User: The target is a bacterial isomerase.

Target sequence: MPQIRIEHSANLAGAFEPGQLALSIHRLCVEHAKATMDACKSRVINVGDVIVADGAAEGFTMHAEIGLLKGRTAEAKGALAEAVLARLAGAVEGKPGVNLSVEVRDMDTDTYRKQVSS

Starting minibinder: SEEMKQRIRQMMEQVDAQLDPLGREFFRARRRDPNSPEMQRLRASIQRLDDLFSTLLQLKESDPDPAYVEAALREIQAEMERIRAEQEAASN

Folding the sequences together gives this model.
Amino acid sequence: MPQIRIEHSANLAGAFEPGQLALSIHRLCVEHAKATMDACKSRVINVGDVIVADGAAEGFTMHAEIGLLKGRTAEAKGALAEAVLARLAGAVEGKPGVNLSVEVRDMDTDTYRKQVSS
Amino acid sequence: SEEMKQRIRQMMEQVDAQLDPLGREFFRARRRDPNSPEMQRLRASIQRLDDLFSTLLQLKESDPDPAYVEAALREIQAEMERIRAEQEAASN
């Protein structure tokens, strides 16, 4: 069930390999959130217009949102967020001034559905 | 014990560190030619390392006898080195 969105400013394109970053985050979900690898799905989104603060300087951002079904402890979700933040930092290693953030959120169990098309 | 769990965590970090460059190479190879022997070799190596990661996680969660953990870490380290040597040989 982990549904992962990684959004980054366009000026970070080419700084990291999107598939590798996503797979590394999947392993963290397995470790910290007791997810299964098969249940992890990621999308990496190159965002053209990113504004930071007052917009005076060029904005550099990377944000990861990790949706989990309810039932994990605050400690597990916090540990996952910290670990993912470190992986984002590694992905942009050597580029100063990148705004990095991670949020782990609970998905609504009553309205979440999934299947594989045939 | 906490000391054993820390050592298991350190080994998990080492497995991740070995997986990262292979993952980057794998996706690059897949974009060039999804049917290449290179991509298939990289996928096999990644699967072996993923299996080691899973074993380490099970060791950390079960918290078994320290002597058992020590033996398991030695075997995992040896397999990581074998995979590394195979990759170096394939790069020639």
């Amino acid at each position: 069930m982990p549904q992962i969105r990684i959004e980054h400013s366009a000026n970070l394109a080419g700084a990291f390999e999107p598939g590798q970053l996503a797979l590394s985050i999947h392993r963290l979900c397995v470790e910290h959130a007791k997810a299964t690898m098969d249940a992890c799905k990621s999308r990496v989104i190159n965002v053209g217009d990113v504004i930071v603060a007052d917009g005076a300087a060029e904005g550099f951002t990377m944000h990861a949102e990790i949706g989990l079904l309810k039932g994990r402890t605050a400690e597990a979700k916090g540990a996952l967020a910290e670990a993912v933040l470190a992986r984002l930092a590694g992905a942009v290693e050597g580029k100063p001034g990148v705004n990095l953030s991670v949020e782990v959120r609970d998905m609504d169990t009553d309205t979440y559905r999934k299947q594989v098309s045939s | 014990s906490e000391e054993m769990k820390q050592r298991i965590r350190q080994m998990m970090e080492q497995v991740d560190a070995q997986l990262d460059p292979l993952g980057r190479e794998f996706f690059r190879a897949r974009r060039r030619d999804p049917n290449s022997p290179e991509m298939q070799r990289l996928r096999a190596s990644i699967q072996r390392l993923d299996d080691l990661f899973s074993t380490l996680l099970q060791l950390k969660e079960s918290d078994p006898d320290p002597a058992y953990v020590e033996a398991a870490l030695r075997e995992i380290q040896a397999e990581m080195e074998r995979i590394r040597a195979e990759q170096e040989a394939a790069s020639n």

Every structure and binding effect discussed here is computed, not measured.

The first round mutates the binder's second helix: Asp50→His + Phe53→Trp + Ser54→Glu. Asp50 grazes target Arg27, Phe53 rests on target Arg27 and Glu31, and Ser54 has no steady partner. How does recognition change?

Model: Predicted recognition improves, and this becomes the parent sequence. Trp53 also reaches target Val30, His50 brushes target Arg27 and Met37, and Glu54 remains unpaired. The larger indole may cover more surface, though no mutation can take sole credit.

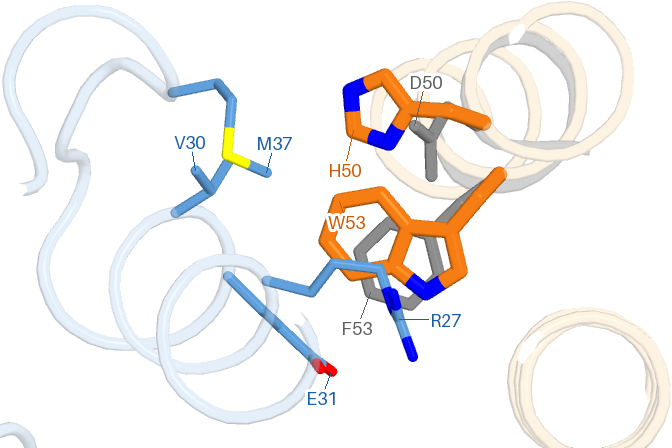
Phe53→Trp and Asp50→His (old side chains gray, new orange) beside target Arg27, Val30, Glu31 and Met37 (blue). Here and below, any dashes link polar atoms that lie close in one sampled model; the text counts only contacts that most of the models share.

User: In the first helix, Arg24 touches target Glu17 and Gln20, Phe27 covers these plus Gly19 and Leu23, and Arg28 grazes Glu17. Is Arg24→His + Phe27→Glu + Arg28→Pro beneficial, detrimental or neutral?

Model: Strongly detrimental in the prediction, with no reliable placement on the target. Proline may break the helix, and the new glutamate may repel target Glu17.

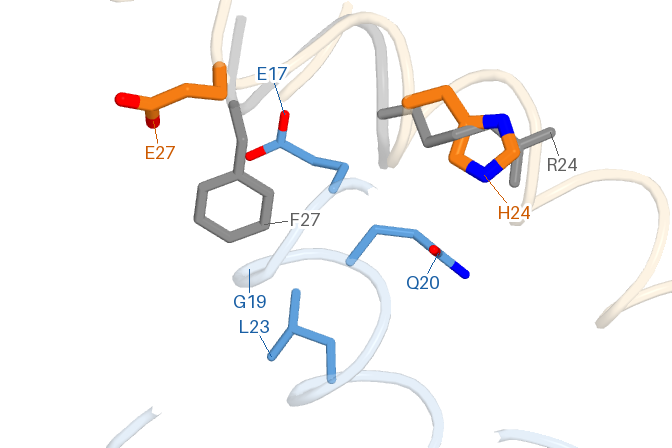
Phe27→Glu and Arg24→His, overlaid on the parent's pose near target Glu17, Gly19, Gln20 and Leu23.

User: Which way does Arg24→Lys alone shift predicted affinity, given the arginine's contact with target Glu17 and Gln20?

Model: Neither way; predicted affinity is about level, and the parent sequence stays. Lysine keeps the same partners, probably because it too is long and positive.

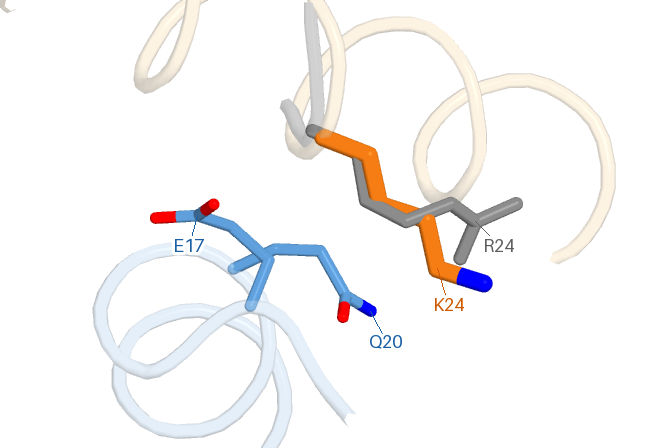
Arg24→Lys beside target Glu17 and Gln20.

User: Trp53 lies across target Arg27, Val30 and Glu31. Is weaker binding predicted for Trp53→Met?

Model: Yes, much weaker binding is predicted. Met53 finds no lasting contact, and binder Leu57 loses target Val30. A flexible chain apparently cannot replace a broad ring.

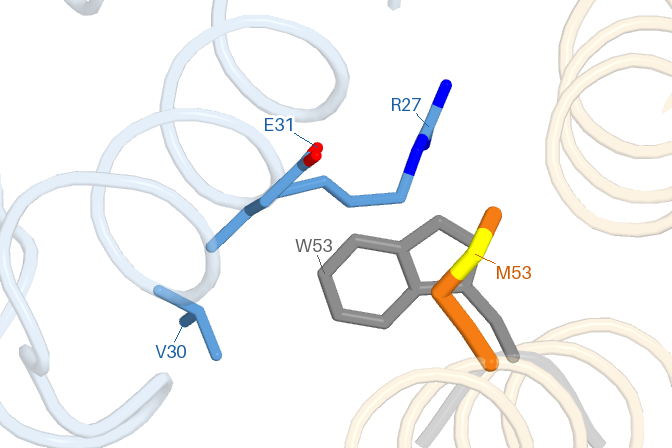
Trp53→Met beside target Arg27, Val30 and Glu31.

User: One turn along, Leu57 sits against target Val30 and Glu31. What does Leu57→Met do to recognition?

Model: Predicted recognition worsens sharply. Met57 keeps target Glu31 but misses Val30, suggesting that an unbranched chain fits poorly here.

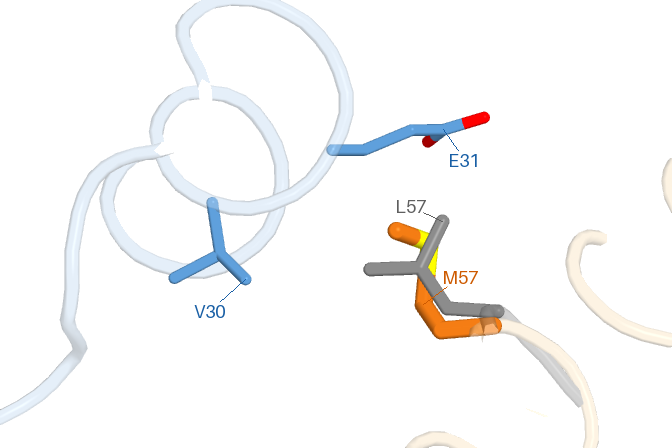
Leu57→Met beside target Val30 and Glu31.

User: Leu19 leans on target Arg27. Asp20 hydrogen-bonds to target Gln20 and forms salt bridges with Arg27 and Arg87, while Arg24 meets target Glu17 and Gln20. Which label suits Leu19→Lys + Asp20→Asn + Arg24→Leu?

Model: Highly detrimental, according to the prediction, and the binding position becomes uncertain. Removing an acid and adding lysine beside the target's arginines plausibly spoils the charge match.

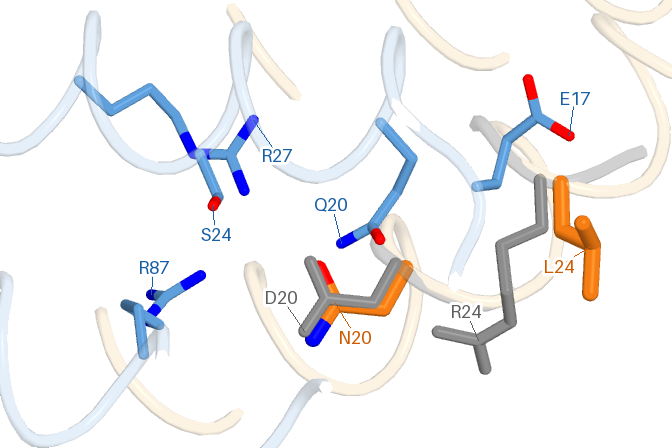
Asp20→Asn and Arg24→Leu, overlaid on the parent's pose near target Glu17, Gln20, Arg27 and Arg87.

User: Phe27 spans target Glu17, Gly19, Gln20 and Leu23. Where does Phe27→Gln send predicted affinity?

Model: Downward; predicted affinity drops steeply, and no dependable complex emerges. This lone mutation suggests the ring is an anchor, lying flat where target Gly19 leaves room.

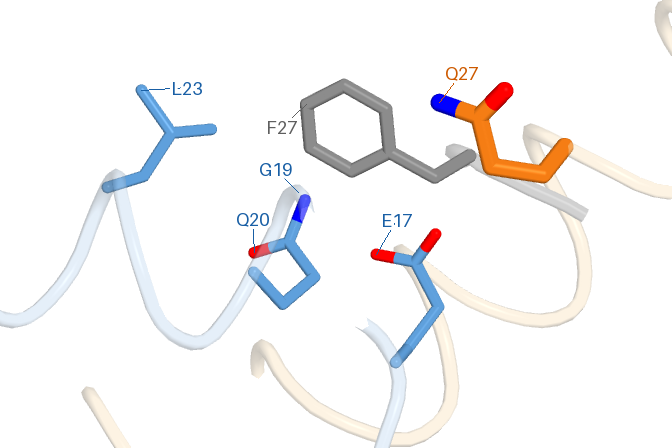
Phe27→Gln with target Glu17, Gly19, Gln20 and Leu23.

User: Is Arg24→Lys + Ala72→Glu + Ser91→Asn expected to bind less well? Arg24 contacts target Glu17 and Gln20; Ala72 in the third helix and Ser91 in the tail have no regular partners.

Model: No, comparable binding is expected, and the parent sequence stands. Lys24 again preserves the contacts, while the others stay off the interface.

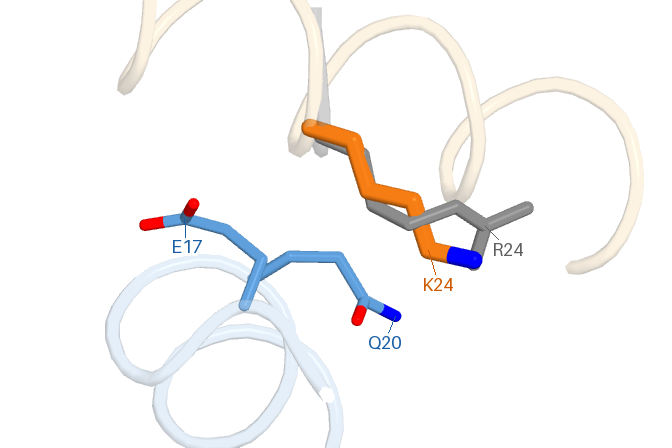
Arg24→Lys with target Glu17 and Gln20.

User: Asp20 engages target Gln20, Arg27 and Arg87, Arg24 touches target Glu17 and Gln20, and Lys60 forms a salt bridge with target Glu31. How does Asp20→Pro + Arg24→Trp + Lys60→Leu alter recognition?

Model: Predicted recognition is far poorer, with no trustworthy arrangement. Likely causes are the lost charges and a proline within the helix.

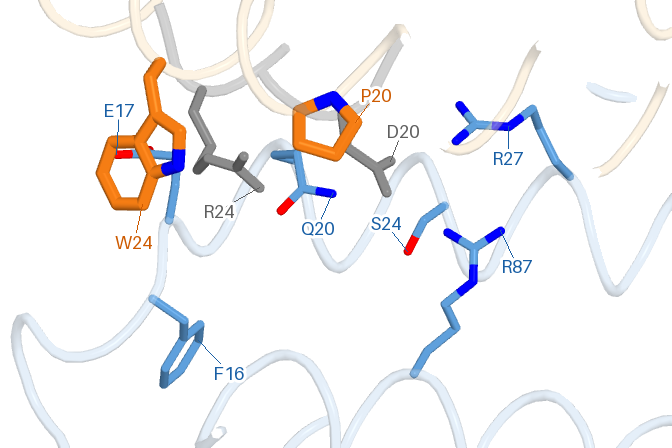
Asp20→Pro and Arg24→Trp, overlaid on the parent's pose near target Glu17, Gln20, Arg27 and Arg87.

User: Choose a label for Leu19→Phe + Arg24→Ala + Phe27→Val. Leu19 meets target Arg27; the others share the patch around target Glu17 and Gln20.

Model: Very detrimental, by prediction, and the binder cannot be placed with confidence. Alanine and valine are probably too small to cover that patch.

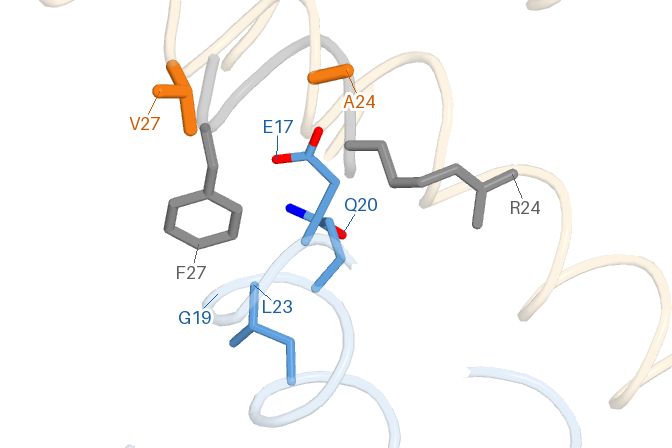
Phe27→Val and Arg24→Ala with target Glu17, Gly19, Gln20 and Leu23.

User: Gly23 skims target Gln20, His50 skims target Arg27 and Met37, and Lys60 pairs with target Glu31. Predict the affinity shift for Gly23→Arg + His50→Arg + Lys60→Glu.

Model: Far downward, in the computation, with the pose left in doubt. Arg23 may crowd the interface, while Arg50 and Glu60 would face like charges on the target.

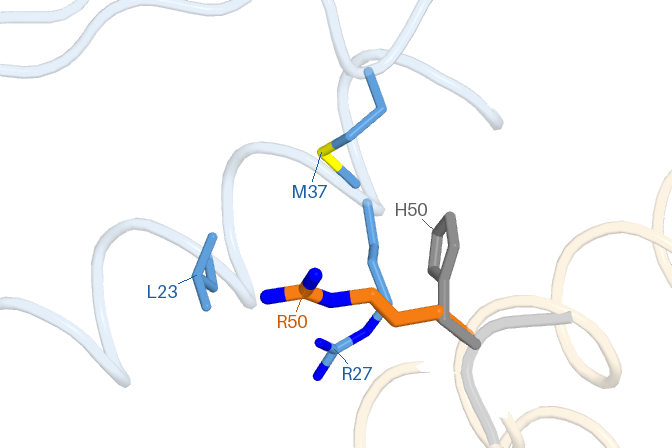
His50→Arg, overlaid on the parent's pose near target Leu23, Arg27 and Met37.

User: Is Leu19→Phe + Arg24→Leu + Lys60→Phe predicted to weaken binding? The old residues meet target Arg27, Glu17 with Gln20, and Glu31, respectively.

Model: Yes, a large loss is expected. Phe19 retains target Arg27, Leu24 keeps only Glu17, and Phe60 has no stable partner. Binder Asp20 also loses its salt bridge to target Arg27. Nonpolar bulk seems a poor trade for charge pairing.

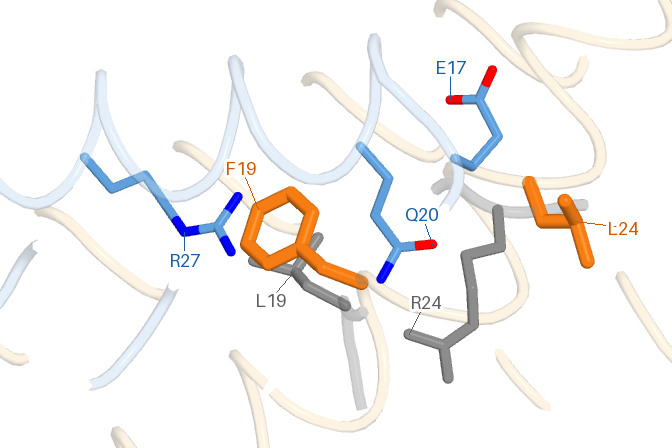
Arg24→Leu and Leu19→Phe beside target Glu17, Gln20 and Arg27.

User: Gly23 only brushes target Gln20. How does Gly23→Tyr affect recognition?

Model: Predicted recognition suffers badly. Tyr23 contacts target Gln20 and Leu23, but binder Phe27 loses target Gln20 and binder Leu57 loses target Val30. The added bulk probably displaces the existing fit.

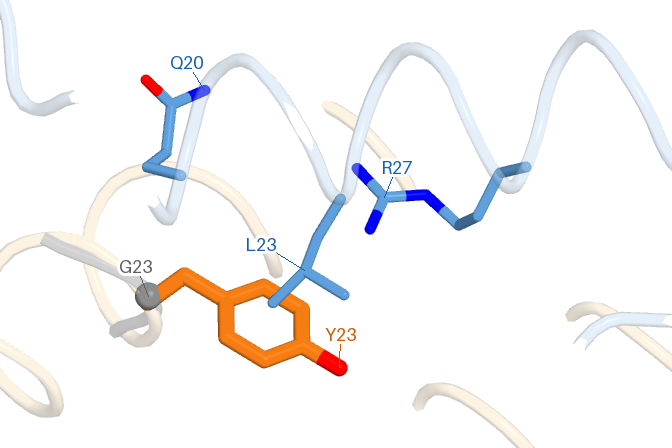
Gly23→Tyr beside target Gln20, Leu23 and Arg27.

User: Leu19 touches target Arg27, while Arg31 and Lys60 form salt bridges with target Glu17 and Glu31, respectively. How would you label Leu19→Tyr + Arg31→Lys + Lys60→Trp?

Model: Severely detrimental, the prediction says. Tyr19 holds target Arg27, but Lys31 only grazes Glu17 and Trp60 makes no steady contact. A new salt bridge from binder Arg9 to target Glu31 apparently cannot make up for those lost.

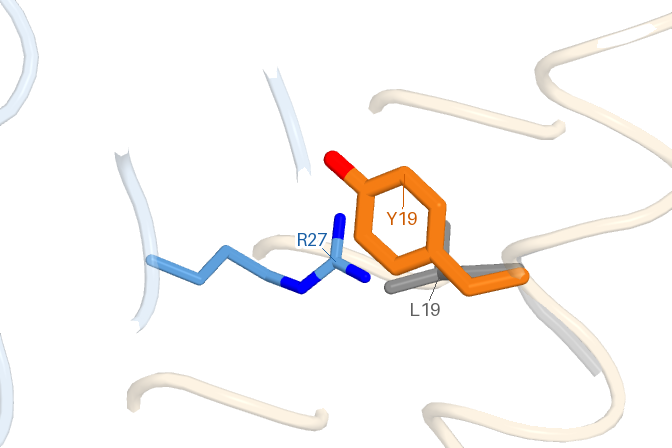
Leu19→Tyr beside target Arg27.

User: Asp16 pairs with target Arg27, Phe27 covers the patch from target Glu17 to Leu23, and His50 grazes target Arg27 and Met37. Which way does Asp16→Glu + Phe27→Arg + His50→Arg move predicted affinity?

Model: Downward; predicted affinity falls. Glu16 bridges target Arg27 and Arg87, and the binder's new Arg27 pairs with target Glu17 and touches Gly19. However, it misses target Gln20 and Leu23, and Arg50 is unengaged. The new salt bridges may not repay the lost ring.

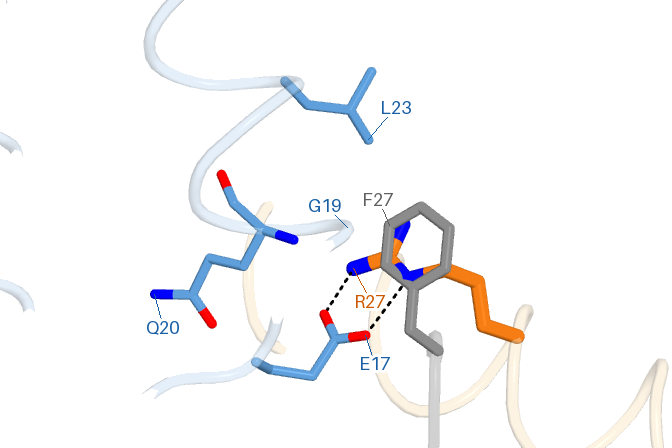
Phe27→Arg beside target Glu17, Gly19, Gln20 and Leu23.

User: Leu57 contacts target Val30 and Glu31. Is Leu57→Val expected to bind less well?

Model: No, better binding is expected, and this becomes the parent sequence. Val57 keeps the same partners, while binder His50 gains target Leu23 and a hydrogen bond to target Arg27, although binder Asp20 loses target Arg87. A shorter branched side chain may let the helix settle closer.

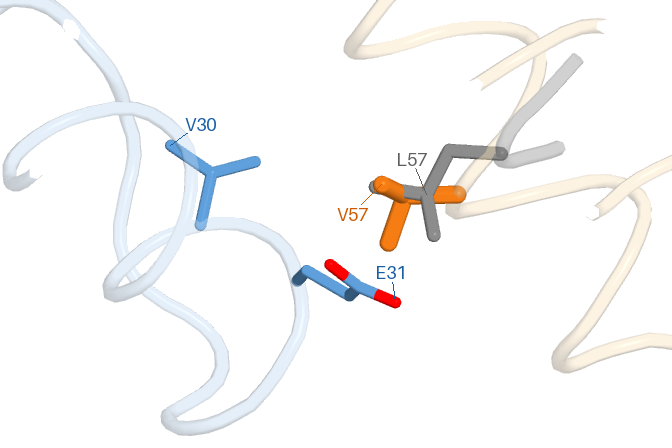
Leu57→Val beside target Val30 and Glu31.

User: Leu19 rests on target Arg27; Glu25 and the terminal Asn92 have no steady partners. How does Leu19→Ala + Glu25→Ser + Asn92→Gln change recognition?

Model: Predicted recognition is essentially unchanged, so the parent sequence stays. Ala19 merely brushes target Arg27 and the others remain free, suggesting that leucine contributes little there.

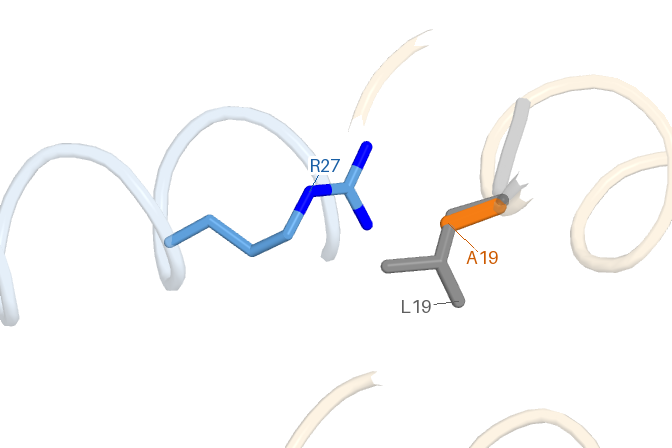
Leu19→Ala beside target Arg27.

User: Which design comes out best, and what does this target want?

Model: The best carries Asp50→His + Phe53→Trp + Ser54→Glu + Leu57→Val, with far better predicted binding than the start and a confidently modelled interface.

Final sequence: SEEMKQRIRQMMEQVDAQLDPLGREFFRARRRDPNSPEMQRLRASIQRLHDLWETLVQLKESDPDPAYVEAALREIQAEMERIRAEQEAASN

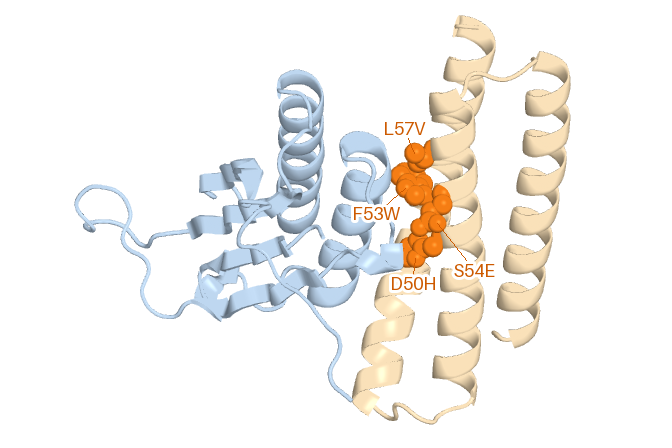
The final complex, with the target pale blue, the binder pale orange and side chains changed from the start as orange spheres.

The predictions favor aromatic anchors: binder Phe27 over target Gly19 and Leu23, and binder Trp53 across target Arg27, Val30 and Glu31. Beside the tryptophan, position 57 prefers compact valine, and near the phenylalanine, position 23 does best as glycine. In the final model, binder Trp53 and Glu54 also hydrogen-bond to the backbones of target Arg27 and Met37, respectively, and binder His50 bonds to target Arg27.

They also favor complementary charges, though mostly on evidence from combined mutations: binder Asp16 and Asp20 facing the target's arginines, binder Arg31 and Arg24 (or lysine at 24) near target Glu17, and binder Lys60 against target Glu31. They argue against losing either ring, bulk at 23, methionine at 57, proline in the first helix, and nonpolar replacements for the charged contacts.